# Designing a nanobody against a thioesterase-like protein

The target was a fluoroacetyl-CoA-specific thioesterase-like domain-containing protein from Bacillota.

Target sequence: MEDLKVGLTAAKTVTVGRDDLAVHVGSGDAEVYATPKLVNLIESVSASLVLEHLSDPELTSVGTLVNISHLAATPEGMKVTAEVEITEVDGRRIVFSVTARDEKDLICKGTHERFVVARTKFISKAKAKLN

Starting nanobody, numbered sequentially rather than by an antibody scheme: EVQLVESGGGLVQTGDSLRLSCAASGSTSGIYQMAWFRQAPGKQRELVARVVTGHGAFYADFAKVRFTISRDTAKQTVYLQMSSLRPEDTAVYYCAVWKDEGAYWGQGTQVTVSS

Modelled complex:
Amino acid sequence: MEDLKVGLTAAKTVTVGRDDLAVHVGSGDAEVYATPKLVNLIESVSASLVLEHLSDPELTSVGTLVNISHLAATPEGMKVTAEVEITEVDGRRIVFSVTARDEKDLICKGTHERFVVARTKFISKAKAKLN
Amino acid sequence: EVQLVESGGGLVQTGDSLRLSCAASGSTSGIYQMAWFRQAPGKQRELVARVVTGHGAFYADFAKVRFTISRDTAKQTVYLQMSSLRPEDTAVYYCAVWKDEGAYWGQGTQVTVSS
Repeated sequence: MEDLKVGLTAAKTVTVGRDDLAVHVGSGDAEVYATPKLVNLIESVSASLVLEHLSDPELTSVGTLVNISHLAATPEGMKVTAEVEITEVDGRRIVFSVTARDEKDLICKGTHERFVVARTKFISKAKAKLN
Repeated sequence: EVQLVESGGGLVQTGDSLRLSCAASGSTSGIYQMAWFRQAPGKQRELVARVVTGHGAFYADFAKVRFTISRDTAKQTVYLQMSSLRPEDTAVYYCAVWKDEGAYWGQGTQVTVSS
């Protein structure tokens, strides 16, 4: 893909809201930042980095692997910043290294993988399973 | 089917601003991407900016400083605010939107920037 290359980085910061807490997401019953919402943040920043470097509006990316550790709890109201770096580009396959920090600690490290796809064709194949 | 109507083009002088609008009508549910392209005489159509549902706005390098794309979801309208216009911005500007079945294109609006 045209400008996708190893070394590209992106970051995104969110403030942990009530609806981001495990008790309200349904992933557990604690009033701390939910692991699924951390995964969502990681995928969001990674997908946006790919979109920034794809000039063809018919192309997108889909997540294929999330391999992270959620290392520390973050309370409601605190900011979380996720950072990603492309570490491998192999045809349509893209590998990211991932970290996230709250205002005090490292809270996430790991890897994420995405695949560049033609959106219309990809969705059409998925929908064909309904037949 | 989606119909797109661009407006806001015209003849302006170097340094002026223009705001382009593109109203989408018809079967507008499921639009996940809206964009502006431009085509100068003798050149290929090129992306100016796009908005992608869930991810925000993305710009070509030449547009990052001077142009802003935005949308009004209630009106299904996308805007391109162009500032500090230069003669090289002279082109036909096209609106496009994407649904699962593919893209829909407007007829274009002419922007001409005189020196």

All structures and binding outcomes described here were predicted from computed complexes, and none was measured.

## Trial 1: R50H

Carrying R50H, the binder was predicted to attach to the target far less firmly than the starting design. Arg50, in the binder's CDR2, had hydrogen-bonded to the backbone of the target's Leu51 and Leu54, where a helix gives way to a loop. With histidine, no reliable binding pose emerged. Arginine's long side chain ends in a group well suited to bonding with backbone carbonyls, and the shorter histidine probably could not reach them. The starting design remained the current lead.

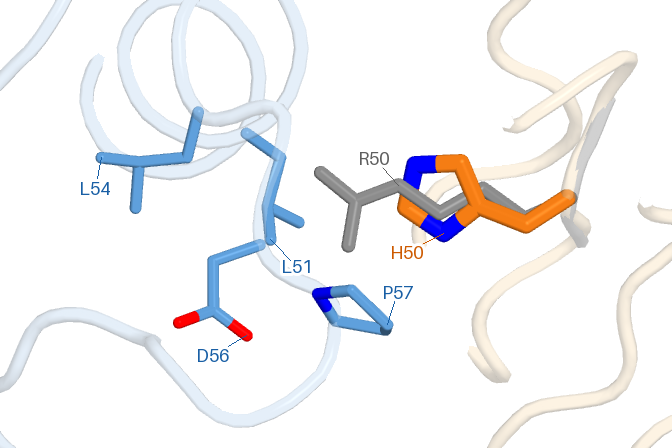
R50H laid onto the earlier design's pose near Leu51, Leu54, Asp56 and Pro57, with the old side chain gray, the new one orange and target residues blue. Dashes in these pictures mark polar contacts in a single prediction; only those that persist from model to model count as bonds in the text.

## Trial 2: F58Y

In this binder, F58Y reduced predicted binding. Phe58 of CDR2 had rested against Ser48, Leu51 and Glu52 on the target helix. Tyrosine adds only a hydroxyl, which may have been awkward to accommodate there, but the variant's placement was too uncertain to show a cause. Phe58 was retained.

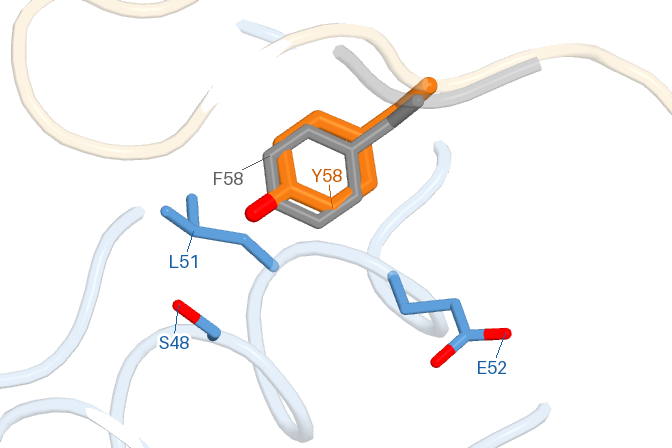
F58Y beside the target's Ser48, Leu51 and Glu52.

## Trial 3: W98Y

Under W98Y, computed binding to the target was better. Trp98 of CDR3 had packed against the target's Pro57 and hydrogen-bonded to Glu58. Tyrosine gave up that bond but lay against both residues, and the binder's framework residue Leu47 gained contact with the target's Ser55. Aromatic rings pack well against proline, and the smaller ring may have let this target loop settle more closely into the binder. The variant became the current lead.

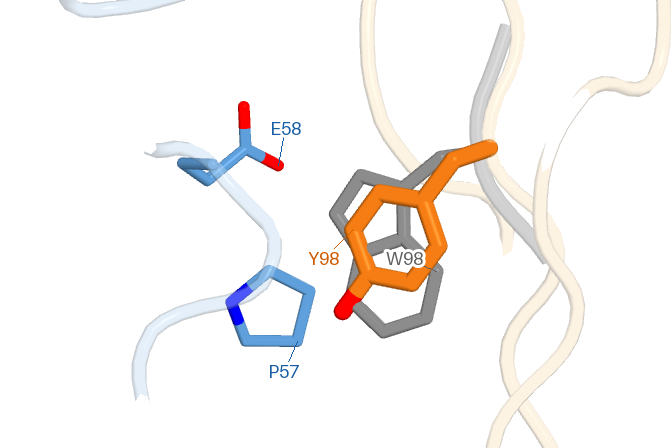
W98Y beside the target's Pro57 and Glu58.

## Trial 4: K99L

Following K99L, the modeled complex showed essentially unchanged binding. Lys99 of CDR3 had only grazed the target's Arg119, and leucine made similarly faint contact with Arg119 and Thr120. A side chain so peripheral apparently had little to gain from trading charge for hydrophobic surface. The change was not kept.

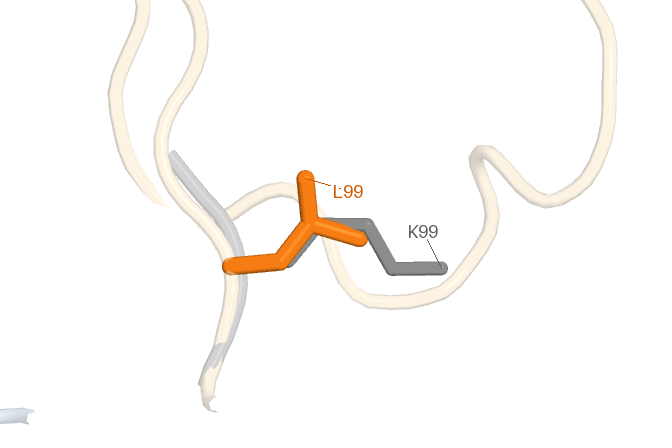
K99L, with no target residue close enough to be drawn.

## Trial 5: F58Y

Carrying F58Y, now alongside Tyr98, the binder was expected to attach less firmly than the current lead. This time the contacts could be compared: tyrosine still touched the target's Leu51 and Glu52, but lost phenylalanine's contact with Ser48. The hydroxyl gained no hydrogen bond to the target and may have nudged the ring out of position. Phe58 again stayed.

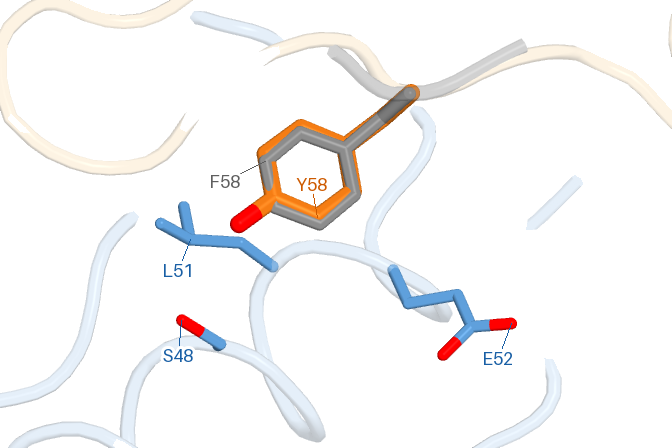
F58Y with the target's Ser48, Leu51 and Glu52.

## Trial 6: A35V

In this binder, A35V boosted predicted binding. Ala35 of CDR1 had made no consistent contact with the target, whereas valine reached its Pro57. That proline was already packed against the binder's Gln33, Phe37 and Tyr98, so valine's extra methyl groups probably filled a remaining gap around the ring. The change joined W98Y in the current lead.

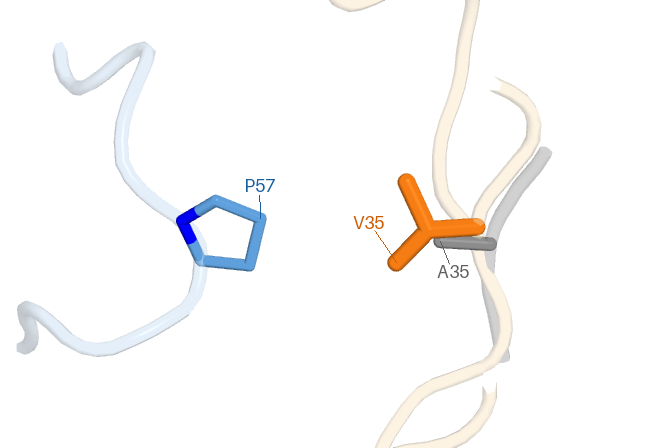
A35V beside the target's Pro57.

## Trial 7: V52I

Under V52I, modeled binding to the target was worse. Valine and isoleucine at this CDR2 position both packed against the target's Leu51, so the contacts did not explain the difference. The extra carbon may have crowded a spot that was already adequately filled. Val52 was retained.

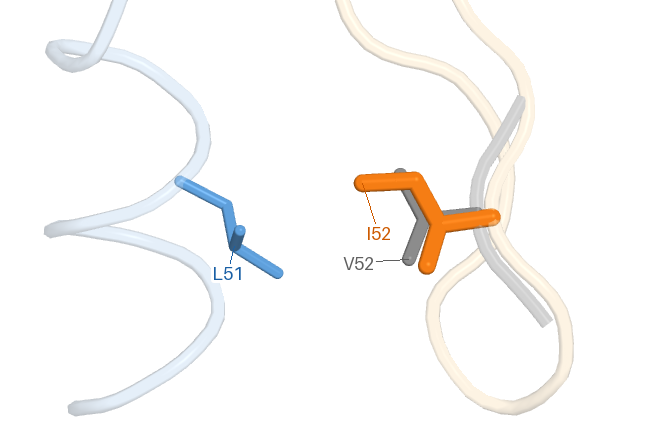
V52I beside the target's Leu51.

## Trial 8: R50Q

Following R50Q, the complex was predicted to show severely impaired binding. As with histidine, no dependable pose was found once Arg50 and its bonds to the backbone of the target's Leu51 and Leu54 were removed. Glutamine can donate hydrogen bonds, but it is shorter than arginine and uncharged. Together, the substitutions suggested that this site needed arginine's reach, its charge or both, and Arg50 stayed.

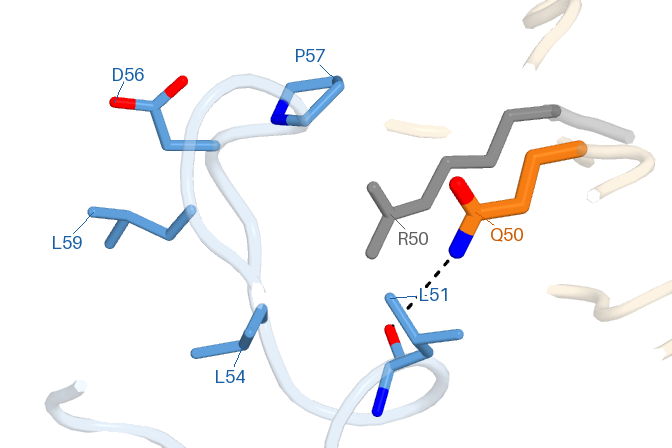
R50Q near the target's Leu51, Leu54, Asp56, Pro57 and Leu59.

## Trial 9: H55F

Carrying H55F, the binder was predicted to attach more firmly. In the current lead, His55 of CDR2 had hydrogen-bonded to the target's Ser48 and packed against Leu51. Phenylalanine could not form that bond, but spread across Ala47, Ser48 and Leu51, while the binder's Val52 lost contact with Leu51. Covering this largely nonpolar stretch of helix with a hydrophobic ring apparently outweighed both losses. The change was carried forward with W98Y and A35V.

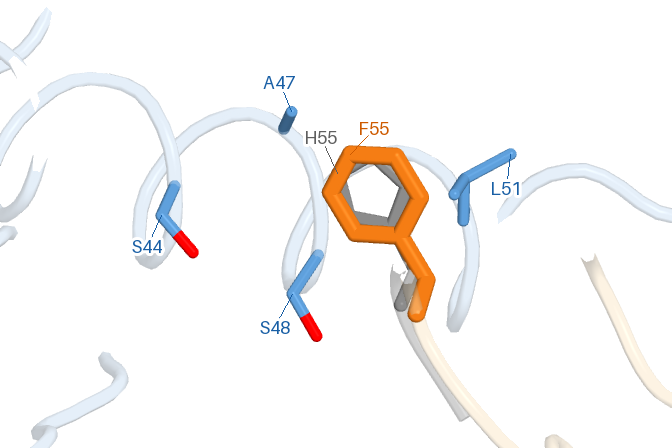
H55F beside the target's Ser44, Ala47, Ser48 and Leu51.

## Trial 10: Y98R

In this binder, Y98R sharply reduced computed binding. Like tyrosine, arginine contacted the target's Pro57 and Glu58, and it even added a salt bridge to Glu58. However, the binder's nearby Asp100 lost its salt bridge to the target's Lys127. A flexible, charged chain probably enclosed the proline less well than an aromatic ring and may have disturbed CDR3. Tyr98 was retained.

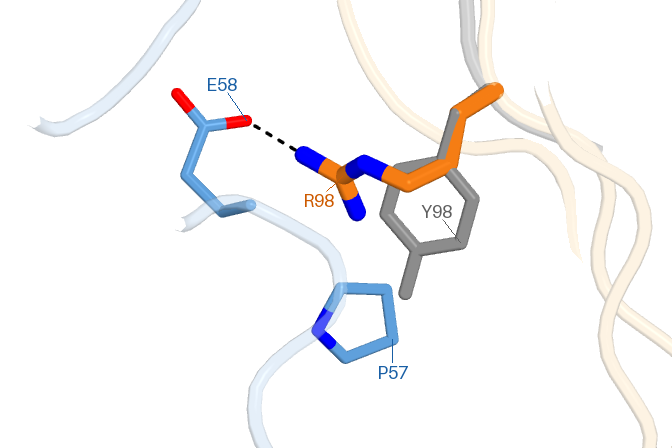
Y98R beside the target's Pro57 and Glu58.

## Trial 11: K99L

Under K99L, tested again in the newer lead, predicted binding was about the same. Lysine had brushed the target's Thr120, and leucine just reached Arg119 and Thr120. This agreed with the earlier inference that the side chain contributed little to the interface, and Lys99 stayed.

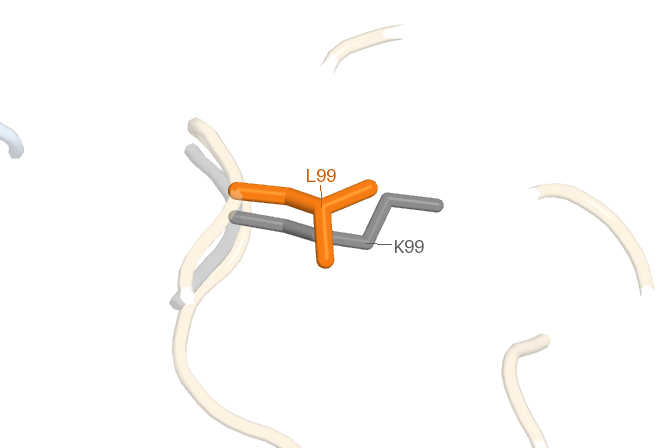
K99L, again with no target residue near enough to be drawn.

## Trial 12: Y32R

Following Y32R, the modeled complex showed improved binding. Tyr32 of CDR1 had packed against the target's Arg119. Arginine scarcely touched that residue, and the binder's Asp100 also lost its salt bridge to Arg119. These losses did not explain the gain, although they suggested that close contact with Arg119 was dispensable. The variant became the current lead.

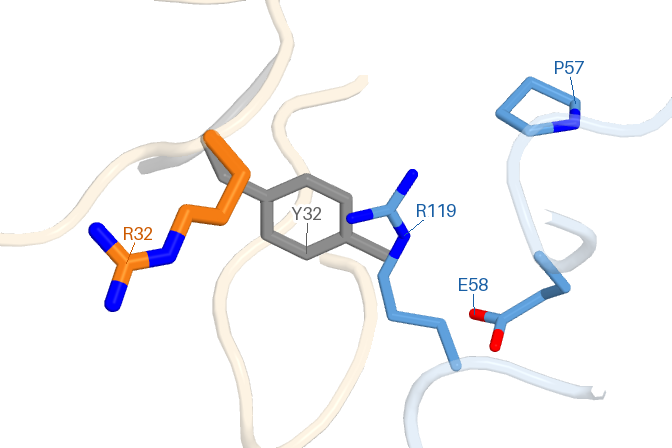
Y32R near the target's Pro57, Glu58 and Arg119.

## Trial 13: G102K

Carrying G102K, the binder was expected to attach far less firmly. Both glycine and lysine at this CDR3 position made only marginal contact with the target's Thr120, but their neighbors changed roles. The binder's Glu101 gained packing against the target's Ile123 and a salt bridge to Lys127, while Asp100 lost contact with Ile123. Glycine permits backbone conformations that other residues disfavor, so replacing it may have forced the loop into a poorer shape. Gly102 was retained.

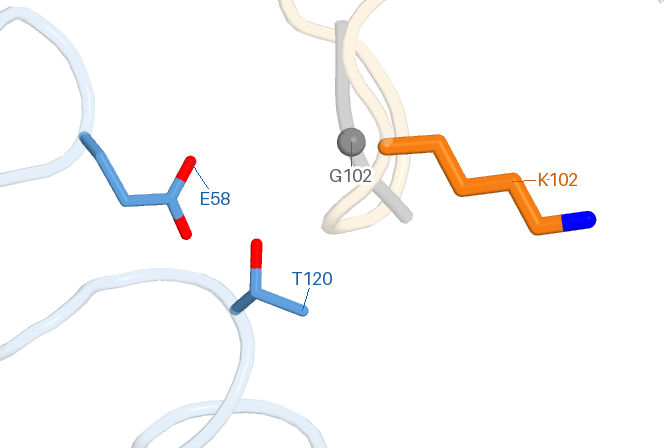
G102K near the target's Glu58 and Thr120.

## Trial 14: D100R

In this binder, D100R greatly reduced predicted binding. Asp100 of CDR3 had packed against Ile123 and formed a salt bridge with Lys127, both on the helix near the target's C-terminus. Arginine lost these interactions and placed a positive charge close to Lys127. Turning an attraction into a repulsion was the likely cause, and Asp100 stayed.

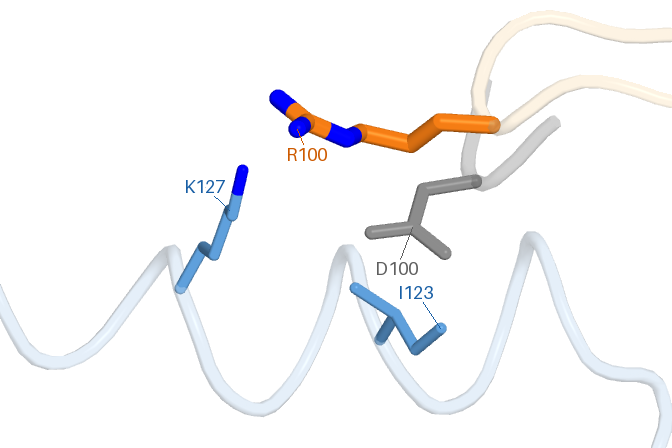
D100R beside the target's Ile123 and Lys127.

## Trial 15: F55Y

Under F55Y, computed binding to the target was worse. In the current lead, Phe55 lay along the target's Ser44, Ala47, Ser48 and Leu51. Tyrosine kept the other contacts but lost Ser44, and its hydroxyl found no hydrogen-bonding partner on the target. Since phenylalanine had also outperformed histidine, this position appeared to suit a wholly nonpolar ring. Phe55 was retained.

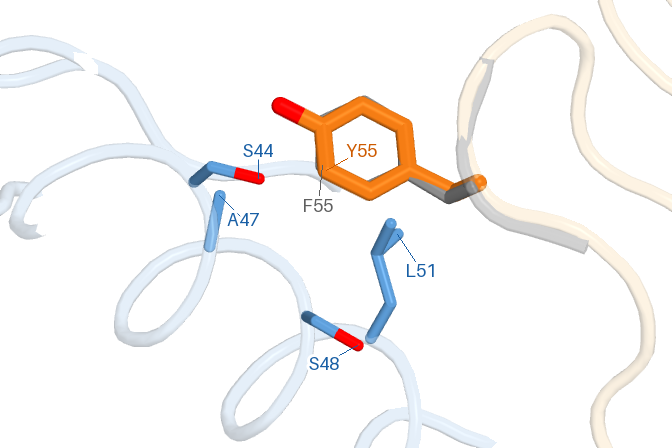
F55Y beside the target's Ser44, Ala47, Ser48 and Leu51.

## The final design

The best design overall was the lead from trial 12, which carried Y32R/A35V/H55F/W98Y. It was predicted to bind far better than the starting nanobody, with a confidently modeled interface.

Final sequence: EVQLVESGGGLVQTGDSLRLSCAASGSTSGIRQMVWFRQAPGKQRELVARVVTGFGAFYADFAKVRFTISRDTAKQTVYLQMSSLRPEDTAVYYCAVYKDEGAYWGQGTQVTVSS

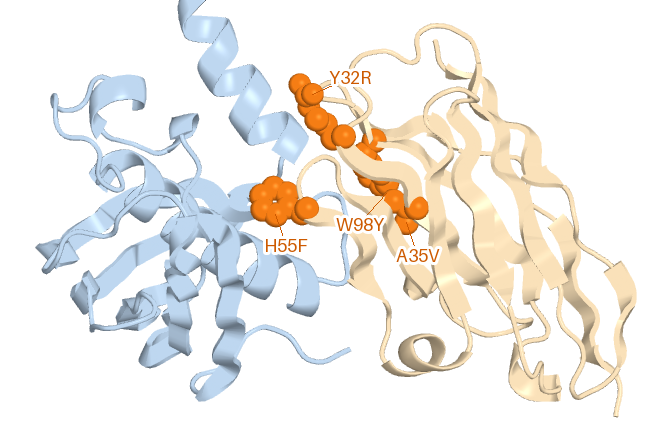
The whole final complex, with the target pale blue, the binder pale orange and the side chains that differ from the start as orange spheres.

## What the target wants from a binder

The predictions favored a close, largely hydrophobic enclosure around the target's Pro57, formed by the binder's Gln33, Val35, Phe37 and Tyr98. Gln33 also hydrogen-bonded to the proline's backbone, and Leu47 contacted the target's nearby Ser55. Valine was preferred to alanine at binder position 35, and tyrosine to both tryptophan and arginine at 98.

Along the target helix from Ser44 to Glu52, the models favored phenylalanine at binder positions 55 and 58. They also favored arginine at binder position 50, bonding to the backbone of the target's Leu51 and Leu54, and an acidic residue at 100, facing the target's Lys127. Arginine was preferred to tyrosine at binder position 32 for reasons that remained unclear, while lysine and leucine served about equally at 99.

The predictions argued against shortening the binder's Arg50, adding hydroxyls to Phe55 or Phe58, enlarging Val52 to isoleucine, and introducing positive side chains at 98, 100 or 102. A new salt bridge was no guarantee of better predicted binding, and giving up a hydrogen bond could be worthwhile when the replacement packed well.